Reading a minibinder interface on dihydroneopterin aldolase

The surface this binder covers on dihydroneopterin aldolase from Campylobacteraceae consists of a short helix, neighboring strand residues and a loop from later in the chain. It mixes hydrophobic side chains with acidic ones. The binder is a helical miniprotein of 94 residues. All structures and binding outcomes here are computed, and none has been checked by experiment.

Target sequence: MISVFIENLEFETIIGLLDFERIEKQKITVQAEFRAKEFVDYAKTCEFIQAKFDKKKFGTVESALEYFKTKFKKKFPTLEYFYMKISKVDIIPNAIVGAKIQKFY

Starting binder sequence: MSQERAAEVVAEEKEPIKKKAIEAGKKDFTREEIERSVDIAAEIIAEDASMADRDNKAFMRAIKRKMPGGKVSPKAFRFLRVIARLFLRAIEAR

Backbone model:
């Protein structure tokens, strides 16, 4: 089974619960992997991810991960494997931090 | 835009940005902490506007040059980065 992947998708978004995090975008990177029988268009998937971050302005990385897990299973009903990692690259001087989700269906 | 012109924009925008920073930071910082953070960010960006988007190590070094011996919590680091970017956005709008 072929996996389609996205590596190091980088963009700025509103993310975080602190009031000052709501007024200026932060840089994040997104990694994702899909194993499904449907065609997964990686260019359109990158656009979808960015558009939803822009629209939703997620409060936490964890809530964004759950949102995309749910949405991608609906978009790709045959999805056997989903992985997503969202990294905040602007917030700790000597580390990249974030969260990831892994789901086998 | 020259760095000299960028420094002029920083000086002109400091009061509006301070008002934004006070409103956005008041739940997490004292008024004095916010004002000091605005001063520090203004000095950094007046010297080098590109610092707002530089990597975390470079930005932390710039902060520490303005507050030697001071400790910078992760929350304060994020706040300083936000303020620096507000100054950069103001420069870019001109």
């Amino acid at each position: 089974m072929i996996s389609v992947f996205i590596e190091n998708l980088e963009f700025e978004t509103i993310i975080g619960l602190l009031d000052f995090e709501r007024i200026e975008k932060q840089k994040i990177t997104v990694q994702a992997e899909f194993r499904a029988k449907e065609f997964v268009d990686y260019a359109k998937t990158c656009e979808f991810i960015q558009a939803k971050f822009d629209k939703k302005k997620f409060g936490t990385v964890e809530s964004a991960l759950e949102y995309f897990k749910t949405k991608f299973k609906k978009k790709f009903p045959t999805l056997e494997y989903f992985y997503m990692k969202i990294s905040k690259v602007d917030i700790i001087p000597n580390a990249i931090v974030g969260a990831k989700i892994q789901k086998f269906y | 835009m020259s760095q000299e012109r960028a420094a002029e924009v920083v000086a002109e925008e400091k009061e509006p940005i301070k008002k934004k920073a006070i409103e956005a930071g008041k739940k997490d910082f004292t008024r004095e902490e916010i004002e000091r953070s605005v001063d520090i960010a203004a000095e950094i960006i007046a010297e080098d506007a590109s610092m707002a988007d530089r990597d975390n190590k470079a930005f932390m070094r710039a902060i520490k040059r303005k507050m030697p011996g001071g400790k910078v919590s992760p929350k304060a680091f994020r706040f300083l980065r936000v303020i620096a970017r507000l100054f950069l956005r103001a420069i870019e709008a001109r």

The target's helix carries D19, F20, E21 and I23, with E24 just beyond it and E12 on a strand. Its later loop presents V89, D90, I91, I92 and P93. Every change is made in the binder, and each variant is compared with the baseline, the best design so far.

Following D53E, the complex is predicted to be about equally stable. Binder D53, in helix 3, lies near the like charge of target E12. Glutamate adds a methylene group but keeps that pairing, while binder R85 gains a salt bridge to E12. With no clear net benefit, the starting design remains the baseline.

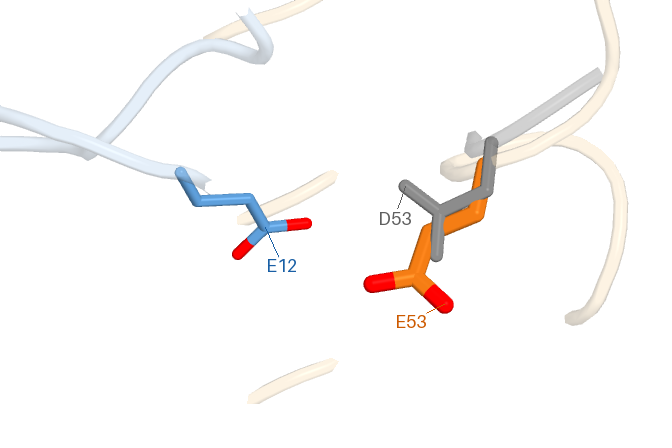
D53E beside target E12, with the old side chain in gray, the new one in orange and the target in blue. Each close-up shows one of several predicted models, with close polar atoms joined by dashes; the description keeps to bonds found in a majority of the models.

Under V82N, predicted affinity for the target goes down sharply. Binder V82, in helix 5, rests against target I23 and E24, whereas the asparagine variant cannot be placed reliably on the target. A polar amide is probably a poor substitute for a hydrocarbon next to I23. Valine stays.

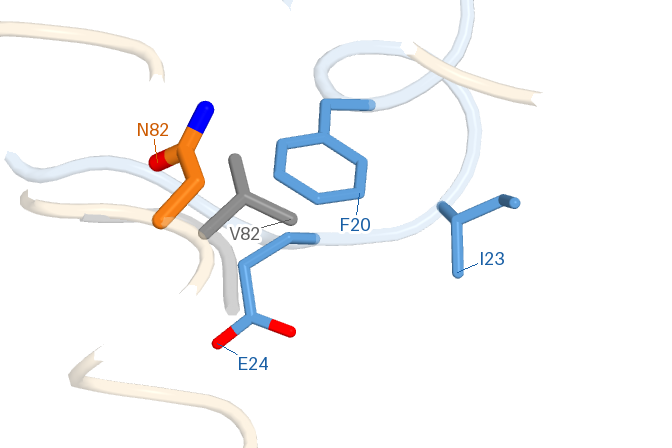
V82N with target F20, I23 and E24.

The computed verdict on R89Y is a large loss. Binder R89, farther along helix 5, forms salt bridges with target E12 and E24. Tyrosine has no positive charge to offer these carboxylates, which may be why no dependable bound arrangement emerges. The change is dropped.

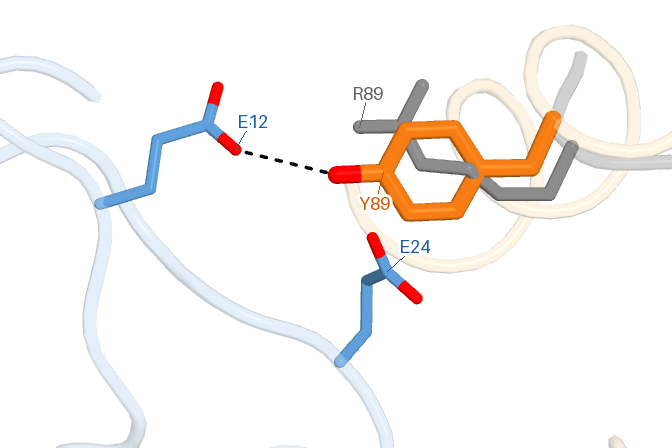
R89Y with target E12 and E24.

Swap in R89E and the design ends up a weaker binder in the prediction. The salt bridges at this position give way to a negative charge close to target E24, and binder R85 no longer leans on E24. Together with the tyrosine result, this suggests that the acidic patch favors a positive partner. R89 is retained.

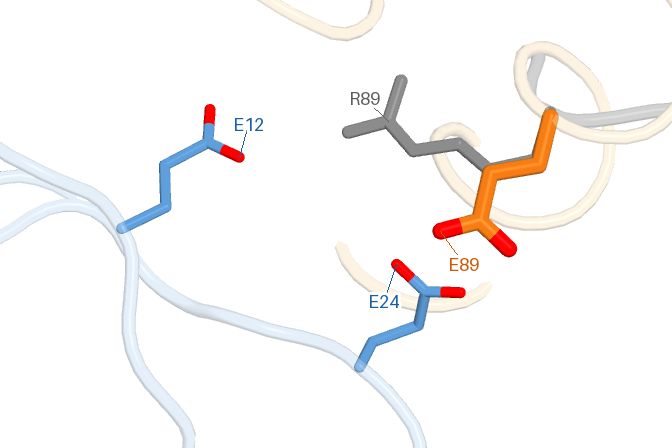
R89E with target E12 and E24.

Under D28M and F79W together, the modeled affinity moves far downward. Binder D28, in a loop, and F79, in helix 5, both touch target F20. Their replacements do too, with M28 also reaching target L18, and binder R81 gains a hydrogen bond to the backbone of target D90. However, binder A24 loses its backbone hydrogen bond with F20, and binder K27 and F29 lose their packing against target D19 and F20, respectively. The larger side chains may disturb the fit around F20, though neither can be blamed individually. Both are discarded.

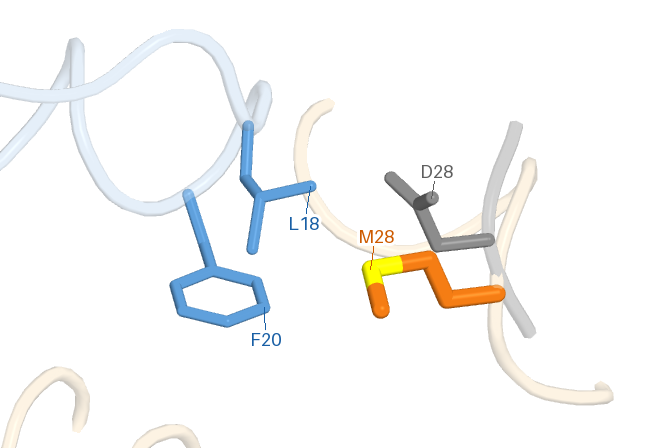
D28M with target L18 and F20.

With F79L, predicted binding deteriorates versus the baseline. Leucine still meets target F20, but binder V82 loses contact with target E24. A branched aliphatic group may fit against F20 less well than an aromatic ring does, so phenylalanine stays.

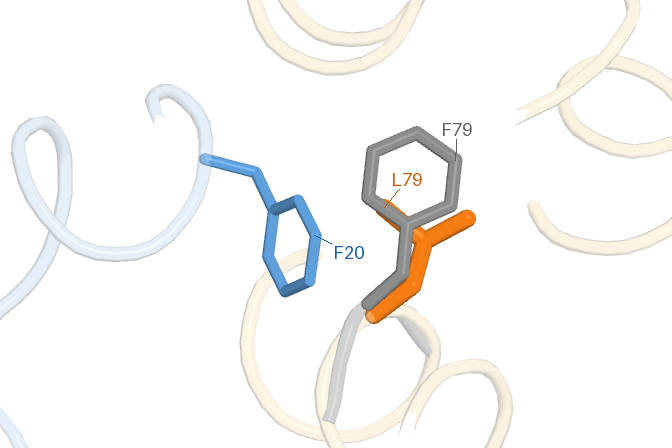
F79L with target F20.

Following P74D and V82I, both in helix 5, the complex is predicted to be more stable. Binder P74 only grazes target I91, whereas aspartate settles against target I92. Isoleucine at 82 keeps valine's contacts with target I23 and E24 and extends to Q26. Binder R78 also gains packing against target E21. The extra carbon at 82 plausibly fills spare room, but this variant alone cannot divide the credit. Both changes enter the baseline.

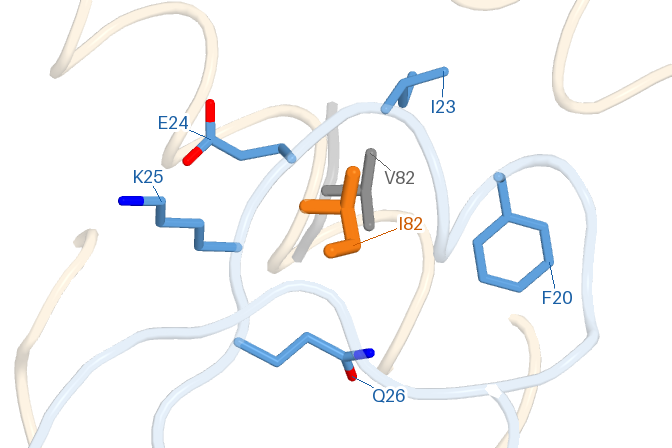
V82I with target F20, I23, E24, K25 and Q26.

Under N56M and R78N, expected affinity goes down steeply. Binder N56, in helix 4, hydrogen bonds to the backbone of target V89 and I92 and lies against D90 and P93. Binder R78, in helix 5, touches target F20 and I91 and forms a salt bridge with E21. The variant yields no trustworthy complex. Methionine cannot reproduce the amide's hydrogen bonds, and asparagine cannot make the salt bridge, so either could contribute. The pair is rejected.

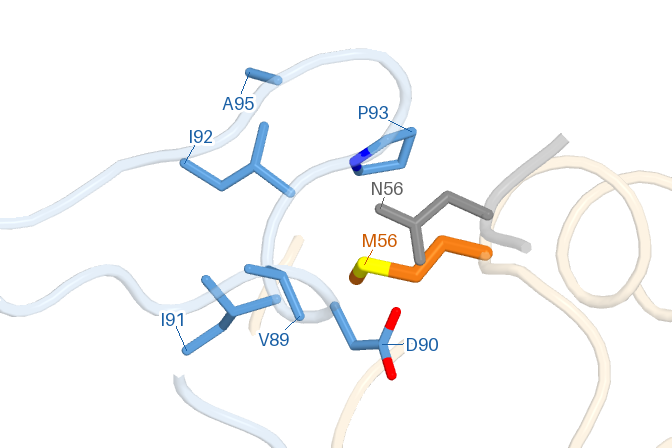
N56M with target V89, D90, I91, I92, P93 and A95.

For K27I with D28L, the computed verdict is a heavy loss. In the baseline, these binder loop residues face the target's helix, K27 forming a salt bridge with D19 and D28 touching F20. With both made hydrophobic, the binder's position becomes uncertain. Losing the charge pair is one possible cause, although the changes are not separated. Neither is kept.

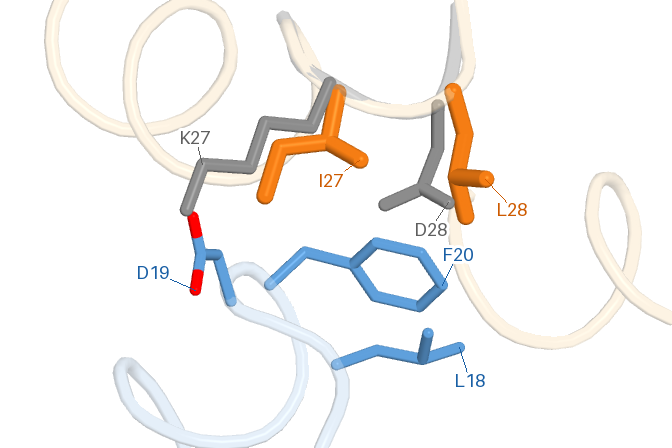
K27I and D28L laid onto the earlier design's pose, with target L18, D19 and F20.

Swap in D74S and F77I, and the result is a weaker predicted binder. In helix 5, D74 rests on target I92, while serine only brushes I91 and I92. Binder F77 spans target I91 and P93, while isoleucine retains just P93. Elsewhere, binder D53 gains a backbone hydrogen bond to target K27, and binder R81 a salt bridge to target D90. These apparently fail to offset the thinner coverage of the hydrophobic loop, and the baseline stands.

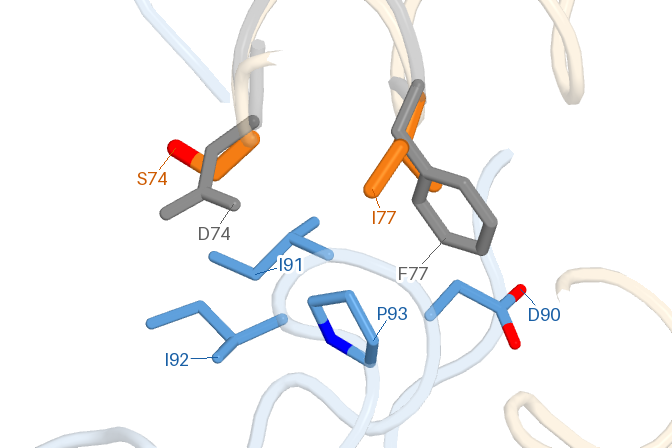
D74S and F77I with target D90, I91, I92 and P93.

Under K27L and F29Q, the computed affinity moves a long way downward. The changes remove the binder loop's charge partner for target D19 and an aromatic neighbor of target F20, and no reliable placement remains. Either loss could matter. K27 is again changed along with a neighbor, so its own contribution is unresolved. The loop stays as it was.

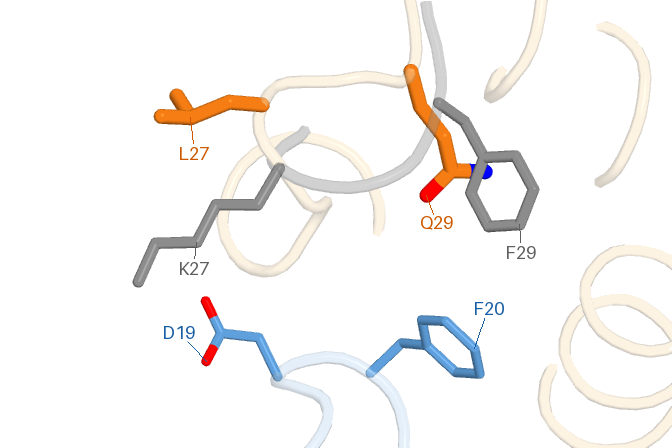
K27L and F29Q laid onto the earlier design's pose, with target D19 and F20.

With R89K, modeled binding falls below the baseline. Lysine keeps the salt bridge to target E12 but loses the one to E24. Binder F77 adds contact with target I92, and binder I82 with target F20 and E21, without rescuing the result. Charge alone seems insufficient: arginine's longer reach and broad guanidinium group may serve this patch better. R89 stays.

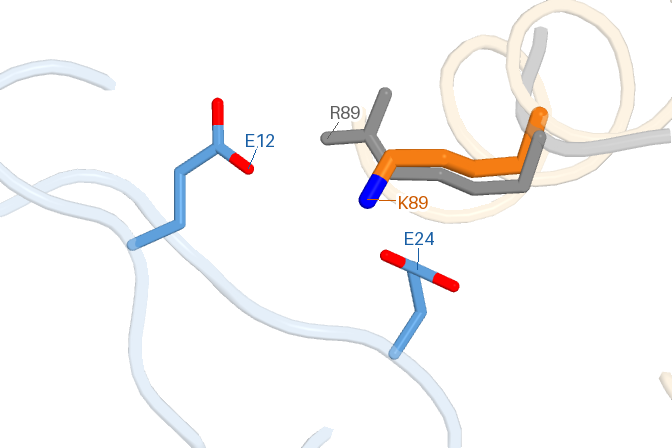
R89K with target E12 and E24.

Following R85H, the complex is predicted to be much less stable. Binder R85, in helix 5, lies along target E24 and forms a salt bridge with D90. The histidine variant has no well-defined binding geometry. Histidine is shorter and mostly uncharged at neutral pH, so it probably cannot do either job as well. Arginine is retained.

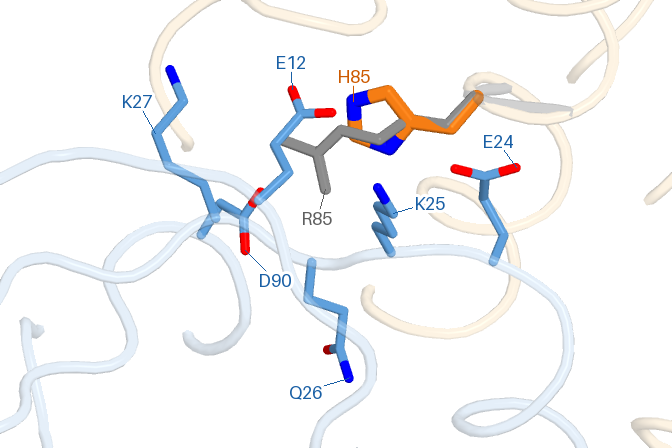
R85H laid onto the earlier design's pose, with target residues including E12, E24 and D90.

Under D53E, predicted affinity goes up. Binder residue 53 sits near the like charge of target E12 both before and after, so the contacts do not explain the gain. The same change is about neutral in the starting design, which lacks D74 and I82, suggesting that its effect depends on the surrounding sequence. E53 joins the baseline.

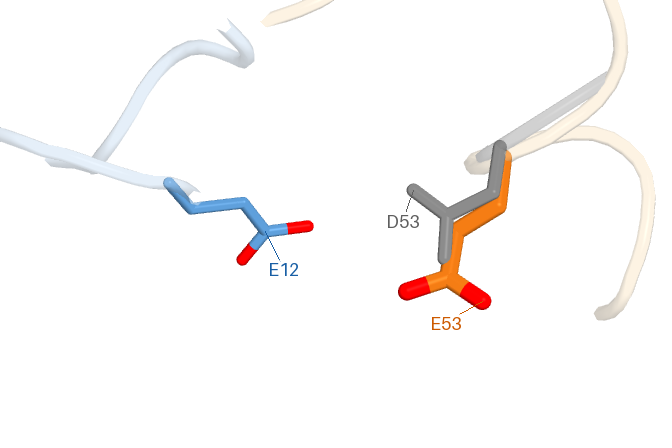
D53E with target E12.

The computed verdict on I82V is a loss. Isoleucine touches target I23, E24 and Q26, while valine now reaches only I23. Binder R78 and L86 also lose packing against target E21 and E24, respectively, although binder R85 is no longer near the like charge of target K27. This reversal isolates position 82 and supports the idea that isoleucine's extra bulk is useful. I82 stays.

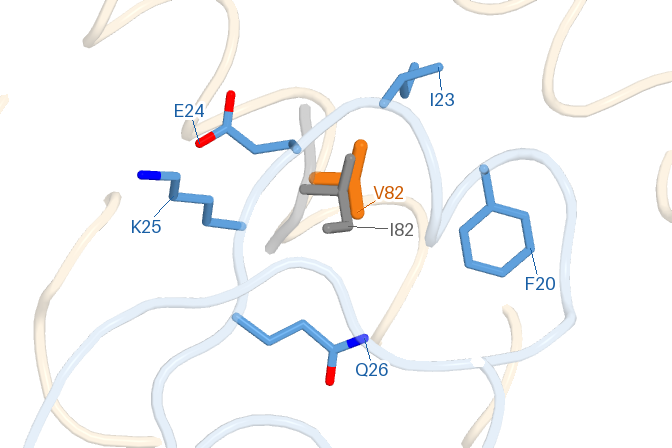
I82V with target F20, I23, E24, K25 and Q26.

Swap F79L into the present baseline and it ends up a weaker binder by prediction. Both side chains contact target F20, so no lost partner accounts for the drop. Seeing the same outcome in two backgrounds strengthens the inference that phenylalanine's shape suits this spot. Leucine is not kept.

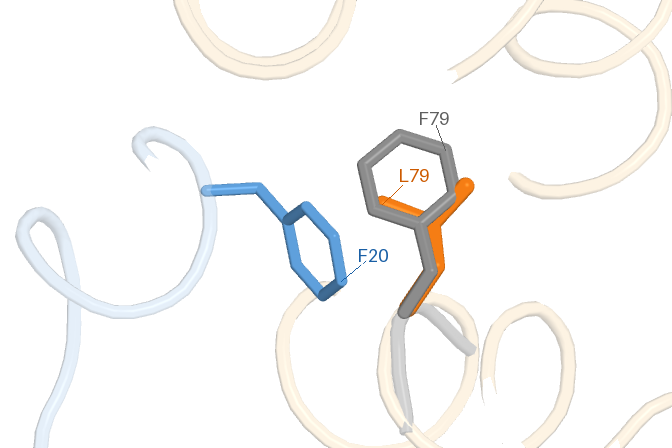
F79L with target F20.

Under R78K, the binder's expected affinity moves downward. Like arginine, lysine touches target F20, E21 and I91, forms a salt bridge with E21 and sits near the positive charge of target K88. The unchanged contacts leave this loss unexplained, and the baseline stands.

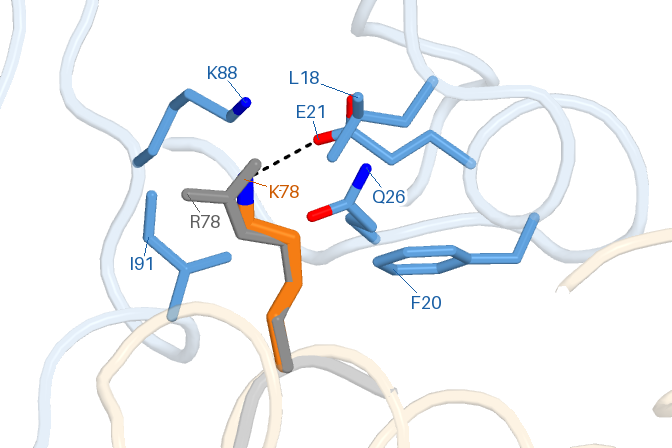
R78K with target residues including F20, E21, K88 and I91.

With R78N alone, predicted binding improves over the baseline. Asparagine keeps contact with target F20 and I91, gives up the packing and salt bridge with E21, and removes the positive charge near target K88. Relief of that repulsion, which lysine retains, may outweigh the lost bridge. The result also makes N56M the likelier cause of the earlier paired loss, although that variant lacks E53. N78 is carried forward.

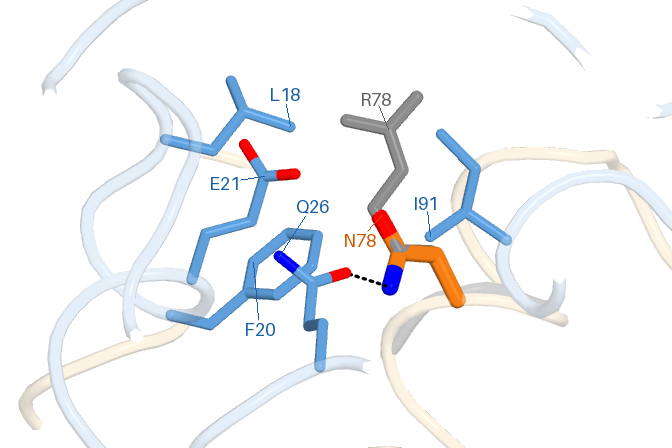
R78N with target L18, F20, E21, Q26 and I91.

The best design overall combines D53E, P74D, R78N and V82I. It is predicted to bind far better than the starting design, and its interface is modeled with confidence.

Final binder sequence: MSQERAAEVVAEEKEPIKKKAIEAGKKDFTREEIERSVDIAAEIIAEDASMAERDNKAFMRAIKRKMPGGKVSDKAFNFLRIIARLFLRAIEAR

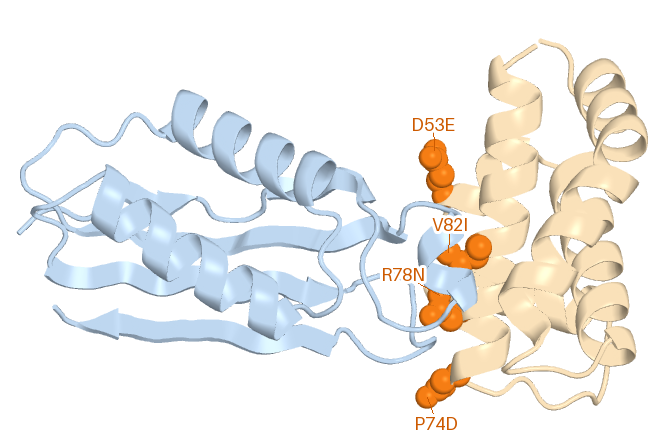
The whole final complex, with the target in pale blue, the binder in pale orange and the side chains that differ from the start as orange spheres.

The predictions favor a binder that fits closely around target F20, using the backbone hydrogen bond from binder A24, the original K27, D28 and F29 loop, and phenylalanine at 79. Leucine at 79 is disfavored, as are the paired changes that enlarge or rewrite this cluster. Beside target I23, binder position 82 does best with a hydrophobic side chain, isoleucine ahead of valine, and polar asparagine is one to avoid.

Along the target loop from V89 to P93, the favored binder keeps N56 for backbone hydrogen bonds and D74 and F77 for packing, though the evidence for each comes from paired changes. At binder position 78, near target K88, small neutral asparagine is preferred to arginine or lysine. Glutamate is favored at 53 in the later background, for reasons the contacts do not reveal.

Opposite the target's acidic E12, E24 and D90, the predictions favor arginine at binder positions 85 and 89. Shortening these side chains, removing their charge or reversing it weakens predicted binding in every such variant tried.